The starting design was an antibody Fv directed against an HPr domain-containing protein from an unclassified Caudoviricetes virus. The target sequence may represent a single domain of that protein.

Target: MTKYKIHFHTPEEVKAFVEFASQQNYDIDISLNHYTIDAKSIMGIFSLDLSKELIITFHCSDEEAKEFYENFQKLLDN

Starting design: VH: QVQLKESGPGLVAPSQSLSITCTVSGFSDTNVAVHWVRQPPGKGLEWLGIILNLDFALYDSALMSRLSISKDNSKSQVFLKMNSLQSTDTAMYYCASLEVTSSGEKVYWGQGTLVTVSA VL: DVLMTQTPLSLPVSLGDQASISCRSSQILGSSFSNYNIEWYLQKPGQSPKLLIYKVSYLSSGVPDRFSGSGSGTDFTLKISGVEAEDLGVYYCFQAGMDPATFGGGTQLEIK

Predicted complex (target, then binder):
Amino acid sequence: MTKYKIHFHTPEEVKAFVEFASQQNYDIDISLNHYTIDAKSIMGIFSLDLSKELIITFHCSDEEAKEFYENFQKLLDN
Amino acid sequence: QVQLKESGPGLVAPSQSLSITCTVSGFSDTNVAVHWVRQPPGKGLEWLGIILNLDFALYDSALMSRLSISKDNSKSQVFLKMNSLQSTDTAMYYCASLEVTSSGEKVYWGQGTLVTVSA
Amino acid sequence: DVLMTQTPLSLPVSLGDQASISCRSSQILGSSFSNYNIEWYLQKPGQSPKLLIYKVSYLSSGVPDRFSGSGSGTDFTLKISGVEAEDLGVYYCFQAGMDPATFGGGTQLEIK
Repeated sequence: MTKYKIHFHTPEEVKAFVEFASQQNYDIDISLNHYTIDAKSIMGIFSLDLSKELIITFHCSDEEAKEFYENFQKLLDN
Repeated sequence: QVQLKESGPGLVAPSQSLSITCTVSGFSDTNVAVHWVRQPPGKGLEWLGIILNLDFALYDSALMSRLSISKDNSKSQVFLKMNSLQSTDTAMYYCASLEVTSSGEKVYWGQGTLVTVSA
Repeated sequence: DVLMTQTPLSLPVSLGDQASISCRSSQILGSSFSNYNIEWYLQKPGQSPKLLIYKVSYLSSGVPDRFSGSGSGTDFTLKISGVEAEDLGVYYCFQAGMDPATFGGGTQLEIK
């Protein structure tokens, strides 16, 4: 179980994240403070205060989590 | 204390447009998410859409071609616009907002505004 | 879209009875955390809806502990232990985990 930090700046980033997360066969959470939601839920993510830095938790191998995080960061950097 | 209040036109002719304003006060953060919900007389609640804290809006699938939700954070106002009104759009229209705190969630509803679509 | 089906449509009770209201979704609502986006509302005549339960089972502030929620997957339940007169009205389930968000059709809790 691996944790990463993320900050969404635009609705397009959230939509891209949810689409990419939804392609995975493992569970992914997003947390702010003690509140945890399903990262595959666009409504769930938008219920969080997106002005804040969030925590992603991957319920998969460390290598799968690293691959996801690096690929998504490349998408944001394009 | 958090308060929401809807302000709408009351009576509207068919084929015209509806505009409703939701005024939000009492939140510590002016960039809050707001749901729009309607209730036809004698019927259940229908979710219309939401405007989110990045000014992004999501809509009911069947109504999205006729709906527009926007906001003005400087005035703490959220706007619902619906085009091409029909008699089936007669309903009580509500805005509602979620507050998430360390102690839990609360949802605040406006009192609603009745919109009647009549020839 | 996710269809939320409530049963029963009408639930007559005597005061002090236990009441149970069911809500079933047309599809599994996500992973182990998707149940966090199921809410229950009460609407009394002439009033706006009021949140009772959020995230399947958590009581909203000020809601009496005679209310409880449970469920997972596609099946969700609201229970009221010892129904009081102030509990009468229409109950709605609501999912906000999937776009678009959807309400159930409502269950009217009324006196026998």

Residues are numbered sequentially along each chain, not by an antibody convention. All structures and outcomes described here were predicted by computation, and none was measured.

The starting design sat mainly on CDR-H2. Heavy-chain Ile50 and Leu58 packed against target Met43, Leu52 against target Phe46, and Phe56 against target Pro11, Lys15 and Phe46. In the same loop, Leu54 met target Thr10, Pro11 and Leu50, while Asn53 lay against target Leu50 and hydrogen-bonded to the backbone of target Leu48. Heavy-chain Val100 and Glu105 and light-chain Lys55 gathered around target Tyr35, with Glu105 forming a hydrogen bond to it. The backbone of light-chain Gly97 bonded to target Ser41.

Each mutation was made on the best design so far, called the template, and compared with it.

## Trial 1: heavy-chain S102G

S102G removed the side chain of a CDR-H3 serine that had no consistent contact with the target. The calculation was indifferent to the change, and the template stood. Glycine made no steady contact either, although heavy-chain Leu54 lost its packing on target Leu50. The serine side chain probably contributed little.

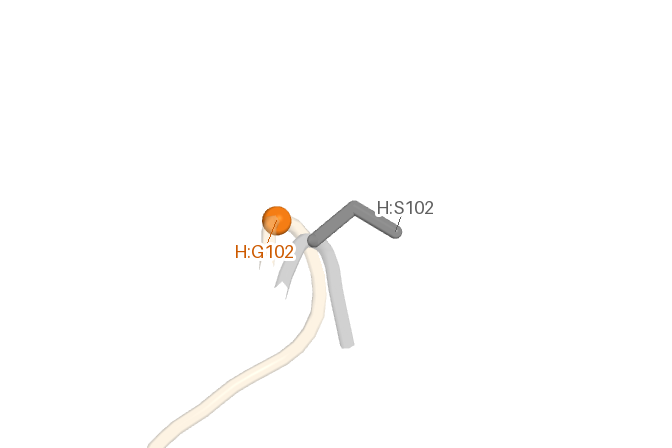
Heavy-chain S102G is overlaid on the new pose, with the old side chain gray and the new residue orange; target residues, blue in the close-ups, are too distant to appear here. Throughout, dashed lines are the polar contacts of just the one model drawn; some don't hold up in repeat predictions, and the text doesn't count them.

## Trial 2: light-chain S34V

Ser34 in CDR-L1, which only grazed target Asp38, was changed to valine. The variant was a better predicted binder and became the template. The pose shifted, and Val34 packed against target Asp29, Thr36 and Ile37. Heavy-chain Asn53 also gained a hydrogen bond to the backbone of target Phe46, and light-chain Ala101 came to rest on target Met43. A compact, branched side chain likely filled space along the target's strands that serine had left empty.

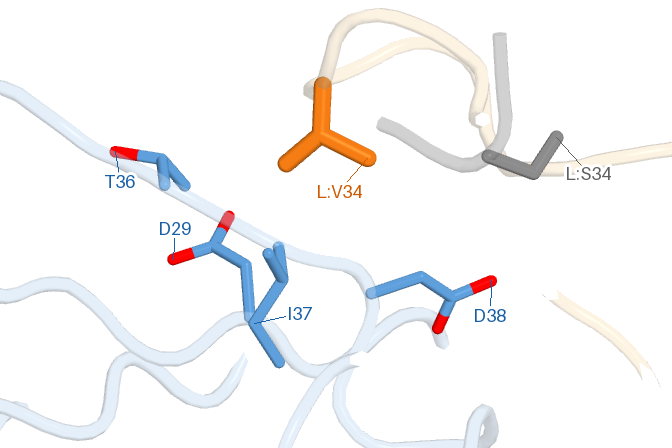
Light-chain S34V is shown with target Asp29, Thr36, Ile37 and Asp38, the old binder laid onto the new pose.

## Trial 3: heavy-chain F56D

F56D put a carboxylate in place of the CDR-H2 ring that packed against target Pro11, Lys15, Ile42 and Phe46. It was strongly disfavored by the calculation and was discarded. No reliable pose emerged. Despite the nearby lysine, this patch is largely nonpolar, so aspartate probably sacrificed packing while bringing a charge that is costly to bury.

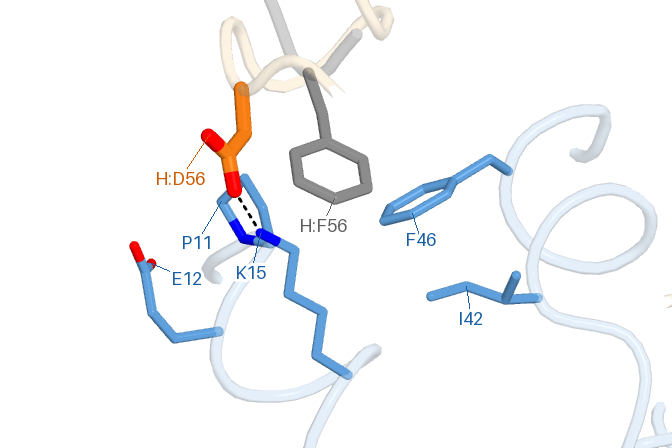
Heavy-chain F56D is shown with target Pro11, Glu12, Lys15, Ile42 and Phe46.

## Trial 4: heavy-chain V100T

Val100 of CDR-H3, which lay against target Tyr35, was replaced by the similarly shaped but more polar threonine. Predicted binding was about the same, so valine stayed. Thr100 had no steady target contact. Heavy-chain Asn53 lost its bond to the backbone of target Leu48, and light-chain Val34 lost contact with target Asp29. These interactions appeared to be dispensable.

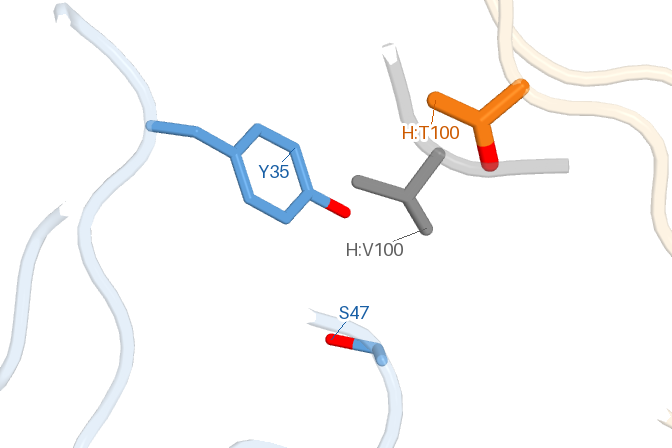
Heavy-chain V100T is shown with target Tyr35 and Ser47.

## Trial 5: light-chain F33Q

In CDR-L1, Phe33 packed against target Asp27 and His59 and was mutated to glutamine. The result was a poorer predicted binder, which was set aside. Gln33 only brushed target Asp29 and His59, and light-chain Lys55 no longer packed on target Tyr35. The flexible amide side chain seemingly failed to settle on the surface that the ring had covered.

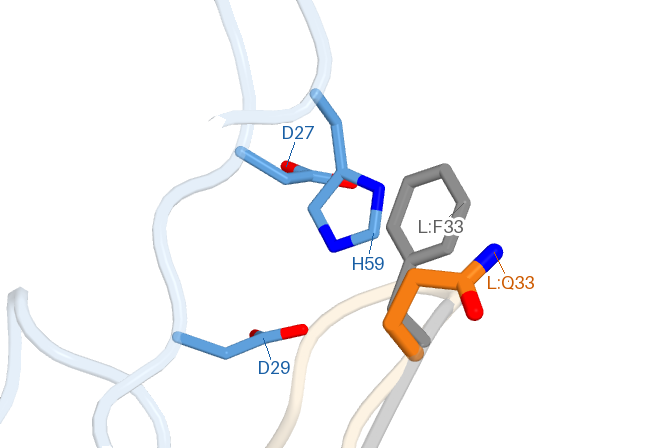
Light-chain F33Q is shown with target Asp27, Asp29 and His59.

## Trial 6: light-chain V34Y

V34Y introduced a large aromatic side chain where valine met target Asp29, Thr36 and Ile37. The calculation disfavored it, and valine was retained. Tyr34 hydrogen-bonded to target Asp29 and packed against it and Asp38, but gave up Thr36 and Ile37. Light-chain Lys55 again lost its packing on target Tyr35. The added hydrogen bond apparently did not make up for the loss of a close fit along the strand.

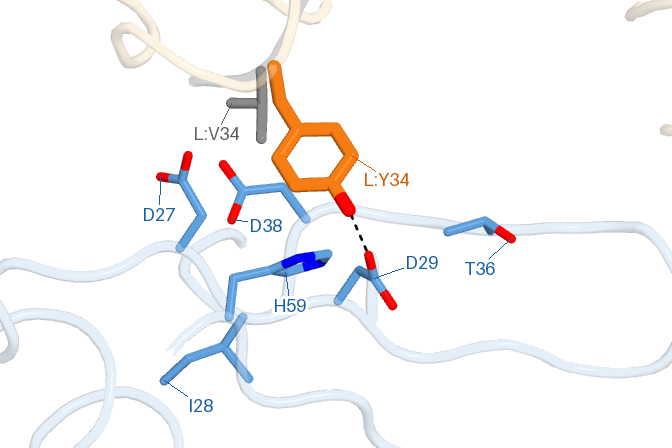
Light-chain V34Y is shown with target Asp27, Asp29, Thr36, Asp38 and His59, the old binder laid onto the new pose.

## Trial 7: heavy-chain S102N

Ser102, without a steady target contact in the template, was changed to asparagine. The mutation was neither favored nor disfavored and was not adopted. Asn102 made only glancing contact with target Asn33. With glycine, serine and asparagine performing alike, this position probably lay outside the working interface.

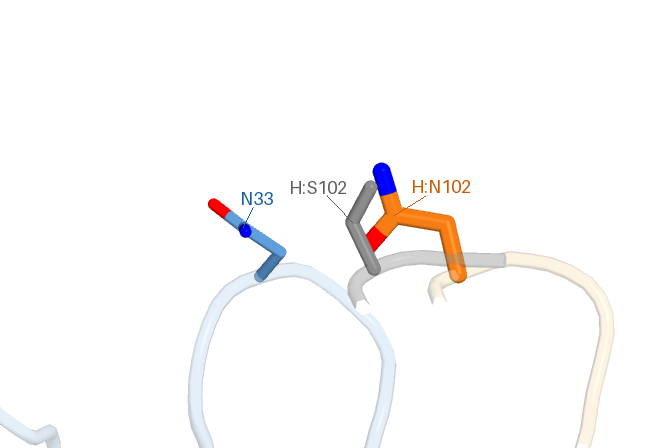
Heavy-chain S102N is shown with target Asn33.

## Trial 8: light-chain V34P

Proline was substituted for Val34, the CDR-L1 residue resting on target Asp29, Thr36 and Ile37. This gave a poorer predicted binder, and the template was unchanged. The complex could not be modelled with confidence, leaving no contacts to interpret. Proline is close to valine in size, but it restricts the backbone and lacks an amide hydrogen, which may have distorted the loop.

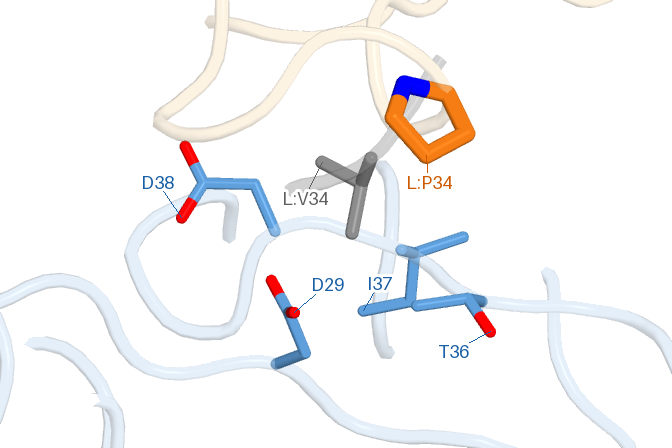
Light-chain V34P is shown with target Asp29, Thr36, Ile37 and Asp38.

## Trial 9: heavy-chain L54R

L54R placed a long, charged side chain in CDR-H2, where leucine packed on target Thr10 and Pro11. The variant was a much poorer predicted binder and was dropped. Its placement on the target was uncertain. As at heavy-chain position 56, a charge was plausibly ill suited to the largely nonpolar surface around target Pro11, although arginine's bulk could also have mattered.

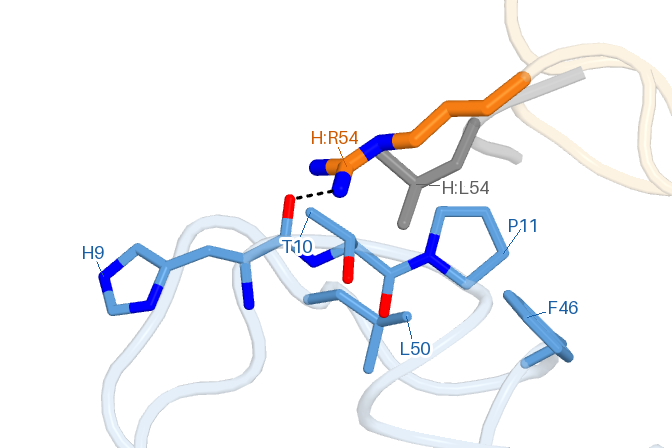
Heavy-chain L54R is shown with target His9, Thr10, Pro11, Phe46 and Leu50.

## Trial 10: light-chain V34F

Val34, still packed against target Asp29, Thr36 and Ile37, was exchanged for phenylalanine. The exchange was disfavored by the calculation and was not kept. No dependable pose was obtained. Together with the serine, tyrosine and proline results, this suggested that the site needed a modest nonpolar side chain on an ordinary backbone, and that greater hydrophobicity alone was insufficient.

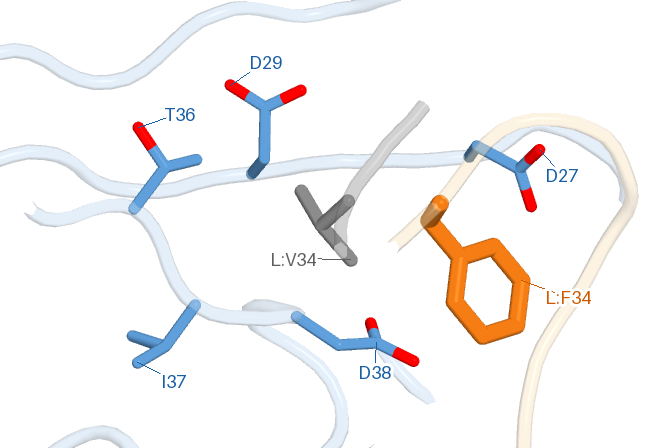
Light-chain V34F is laid onto the template's pose, with target Asp27, Asp29, Thr36, Ile37 and Asp38.

## Trial 11: light-chain N37L

Asn37 of CDR-L1, which had no persistent target contact, was mutated to leucine. The calculation favored N37L, and it entered the template. Leu37 lightly touched target Tyr35, Ile37, Ser41 and Gly44. Two light-chain backbone hydrogen bonds appeared, one from Ser32 to target Asp27 and one from Gly97 to the backbone of target Met43. Since leucine's own contacts were light, it may have helped by seating the neighboring loops or by removing a polar amide from a sheltered position.

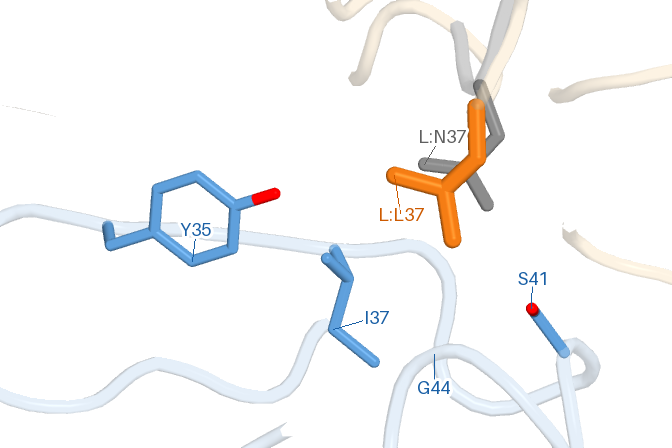
Light-chain N37L is shown with target Tyr35, Ile37, Ser41 and Gly44.

## Trial 12: light-chain A101G

A101G deleted the methyl group with which this CDR-L3 residue packed on target Met43. A better predicted binder resulted, and the mutation was carried forward. Gly101 was left with only marginal contact to the methionine. The contacts did not explain the gain, though extra room for target Met43 or greater backbone freedom could have contributed.

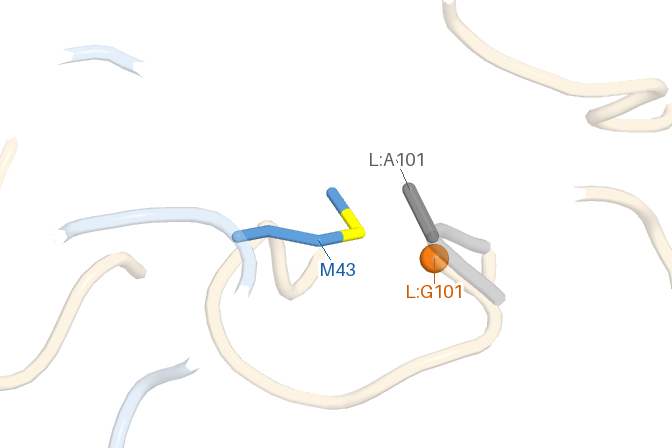
Light-chain A101G is shown with target Met43.

## Trial 13: heavy-chain L52S

Leu52, lying against target Phe46 in CDR-H2, was shortened to serine. This variant was favored by the calculation and became the template. Ser52 still packed on target Phe46, and heavy-chain Ile50 gained contacts with target Phe46 and Ser47. Heavy-chain Asn53 traded its bonds to the backbone of target Phe46 and Leu48 for one to target Asp49, while heavy-chain Leu54 left target Thr10. The smaller side chain probably let the loop settle more closely against the target helix.

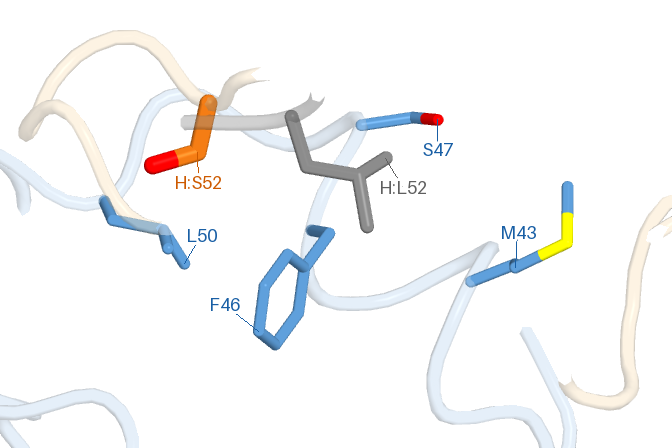
Heavy-chain L52S is shown with target Met43, Phe46, Ser47 and Leu50.

## Trial 14: light-chain K55R

In CDR-L2, Lys55 packed against target Tyr35 and hydrogen-bonded to the backbone of target Thr36. Replacing it with arginine gave a poorer predicted binder, so lysine remained. Arg55 kept the hydrogen bond but not the packing. Light-chain Gly97 gained a backbone bond to target Ser41, but heavy-chain Ala33 and Ile50 lost target Ser47, and light-chain Leu37 lost target Ile37. Although the charge was conserved, the broader guanidinium group seemingly fitted less well.

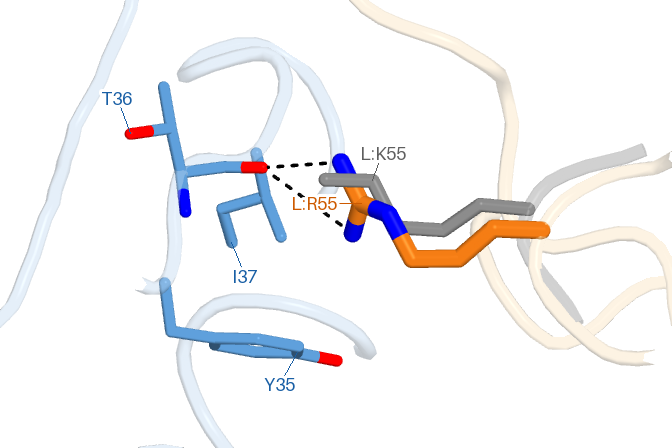
Light-chain K55R is shown with target Tyr35, Thr36 and Ile37.

## Trial 15: light-chain G101V

G101V added a branched side chain where glycine just reached target Met43. The calculation strongly disfavored it, and glycine was kept. Val101 and heavy-chain Ile50 both packed on the methionine, and the backbone of light-chain Ala96 bonded to target Ser41. However, light-chain Gly97 lost its backbone bond to target Met43, and heavy-chain Ala33 and Ile50 separated from target Ser47. With glycine preferred over both alanine and valine, bulk here likely kept the target helix from seating fully.

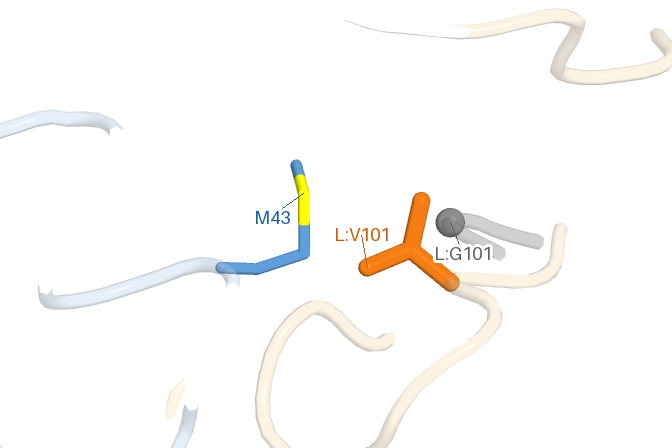
Light-chain G101V is shown with target Met43.

## Trial 16: light-chain K55Y

Tyrosine replaced Lys55, which lay along target Tyr35 and bonded to the backbone of target Thr36. The variant proved a far poorer predicted binder and was discarded. Tyr55 preserved the packing but not the hydrogen bond, and the pose moved. Contacts were lost between heavy-chain Ile50 and target Ser47, heavy-chain Phe56 and target Val14, and light-chain Ser31 and target Asp27. Arginine and tyrosine each kept only one of lysine's two interactions, suggesting that its slender chain and terminal amine were both useful.

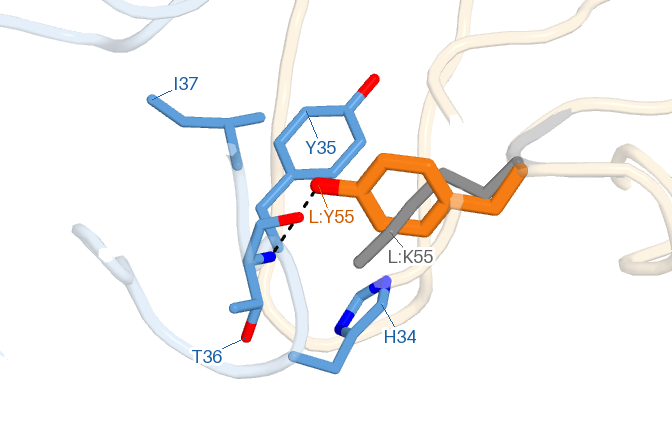
Light-chain K55Y is shown with target His34, Tyr35, Thr36 and Ile37, the old binder laid onto the new pose.

## Trial 17: light-chain F33T

Phe33, in contact with target Asp27 and His59, was changed to threonine. The variant was a comparable predicted binder and did not displace the template. Thr33 maintained both contacts and hydrogen-bonded to target Asp29, while light-chain Ser32 gained a hydrogen bond to target Asp27. An aromatic ring thus seemed unnecessary if the packing survived, as it did with threonine but had not with glutamine in an earlier template.

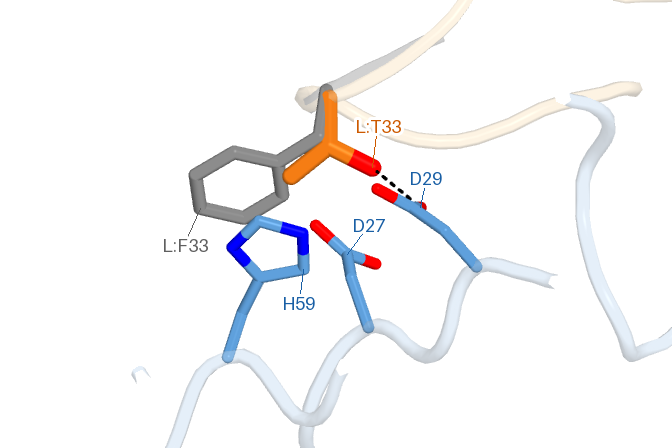
Light-chain F33T is shown with target Asp27, Asp29 and His59.

## Final design and target preferences

The best design combined heavy-chain L52S with light-chain S34V/N37L/A101G. It was a far better predicted binder than the starting design, and its interface was modelled with confidence.

Final design: VH: QVQLKESGPGLVAPSQSLSITCTVSGFSDTNVAVHWVRQPPGKGLEWLGIISNLDFALYDSALMSRLSISKDNSKSQVFLKMNSLQSTDTAMYYCASLEVTSSGEKVYWGQGTLVTVSA VL: DVLMTQTPLSLPVSLGDQASISCRSSQILGSSFVNYLIEWYLQKPGQSPKLLIYKVSYLSSGVPDRFSGSGSGTDFTLKISGVEAEDLGVYYCFQAGMDPGTFGGGTQLEIK

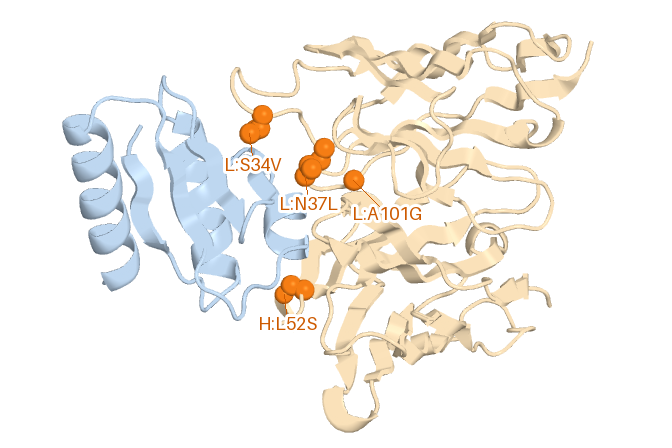
The final complex is shown with the target pale blue, the binder pale orange and the side chains that differ from the start as orange spheres.

The predictions favored nonpolar coverage of the target surface formed by Pro11, Val14, Ile42, Met43, Phe46 and Leu50. Heavy-chain Phe56 and Leu54 supplied much of it, supported by Ile50, Leu58 and framework Trp47. Aspartate at heavy-chain 56 and arginine at 54 were both strongly disfavored. Around the target helix bearing Met43 and Phe46, the calculation preferred small residues, with serine at heavy-chain 52 and glycine at light-chain 101, where valine was especially costly. In the final model, light-chain Gly97 formed backbone-to-backbone bonds with target Ile42 and Met43, and heavy-chain His35 bonded to target Ser47.

Along the target strand from Tyr35 to Asp38, the predictions favored aliphatic side chains in CDR-L1: leucine at light-chain 37 and valine at 34, where aromatic rings and proline fared worse. Lysine was preferred to arginine or tyrosine at light-chain 55, where it both packed on target Tyr35 and bonded to the backbone of target Thr36. Light-chain 33 accepted phenylalanine or threonine against target Asp27 and His59 but did worse with glutamine, while heavy-chain 100 and 102 tolerated the substitutions tried. Overall, the predictions favored side chains sized to let both chains sit closely on the target, and disfavored added bulk that gained a local contact at the expense of that fit.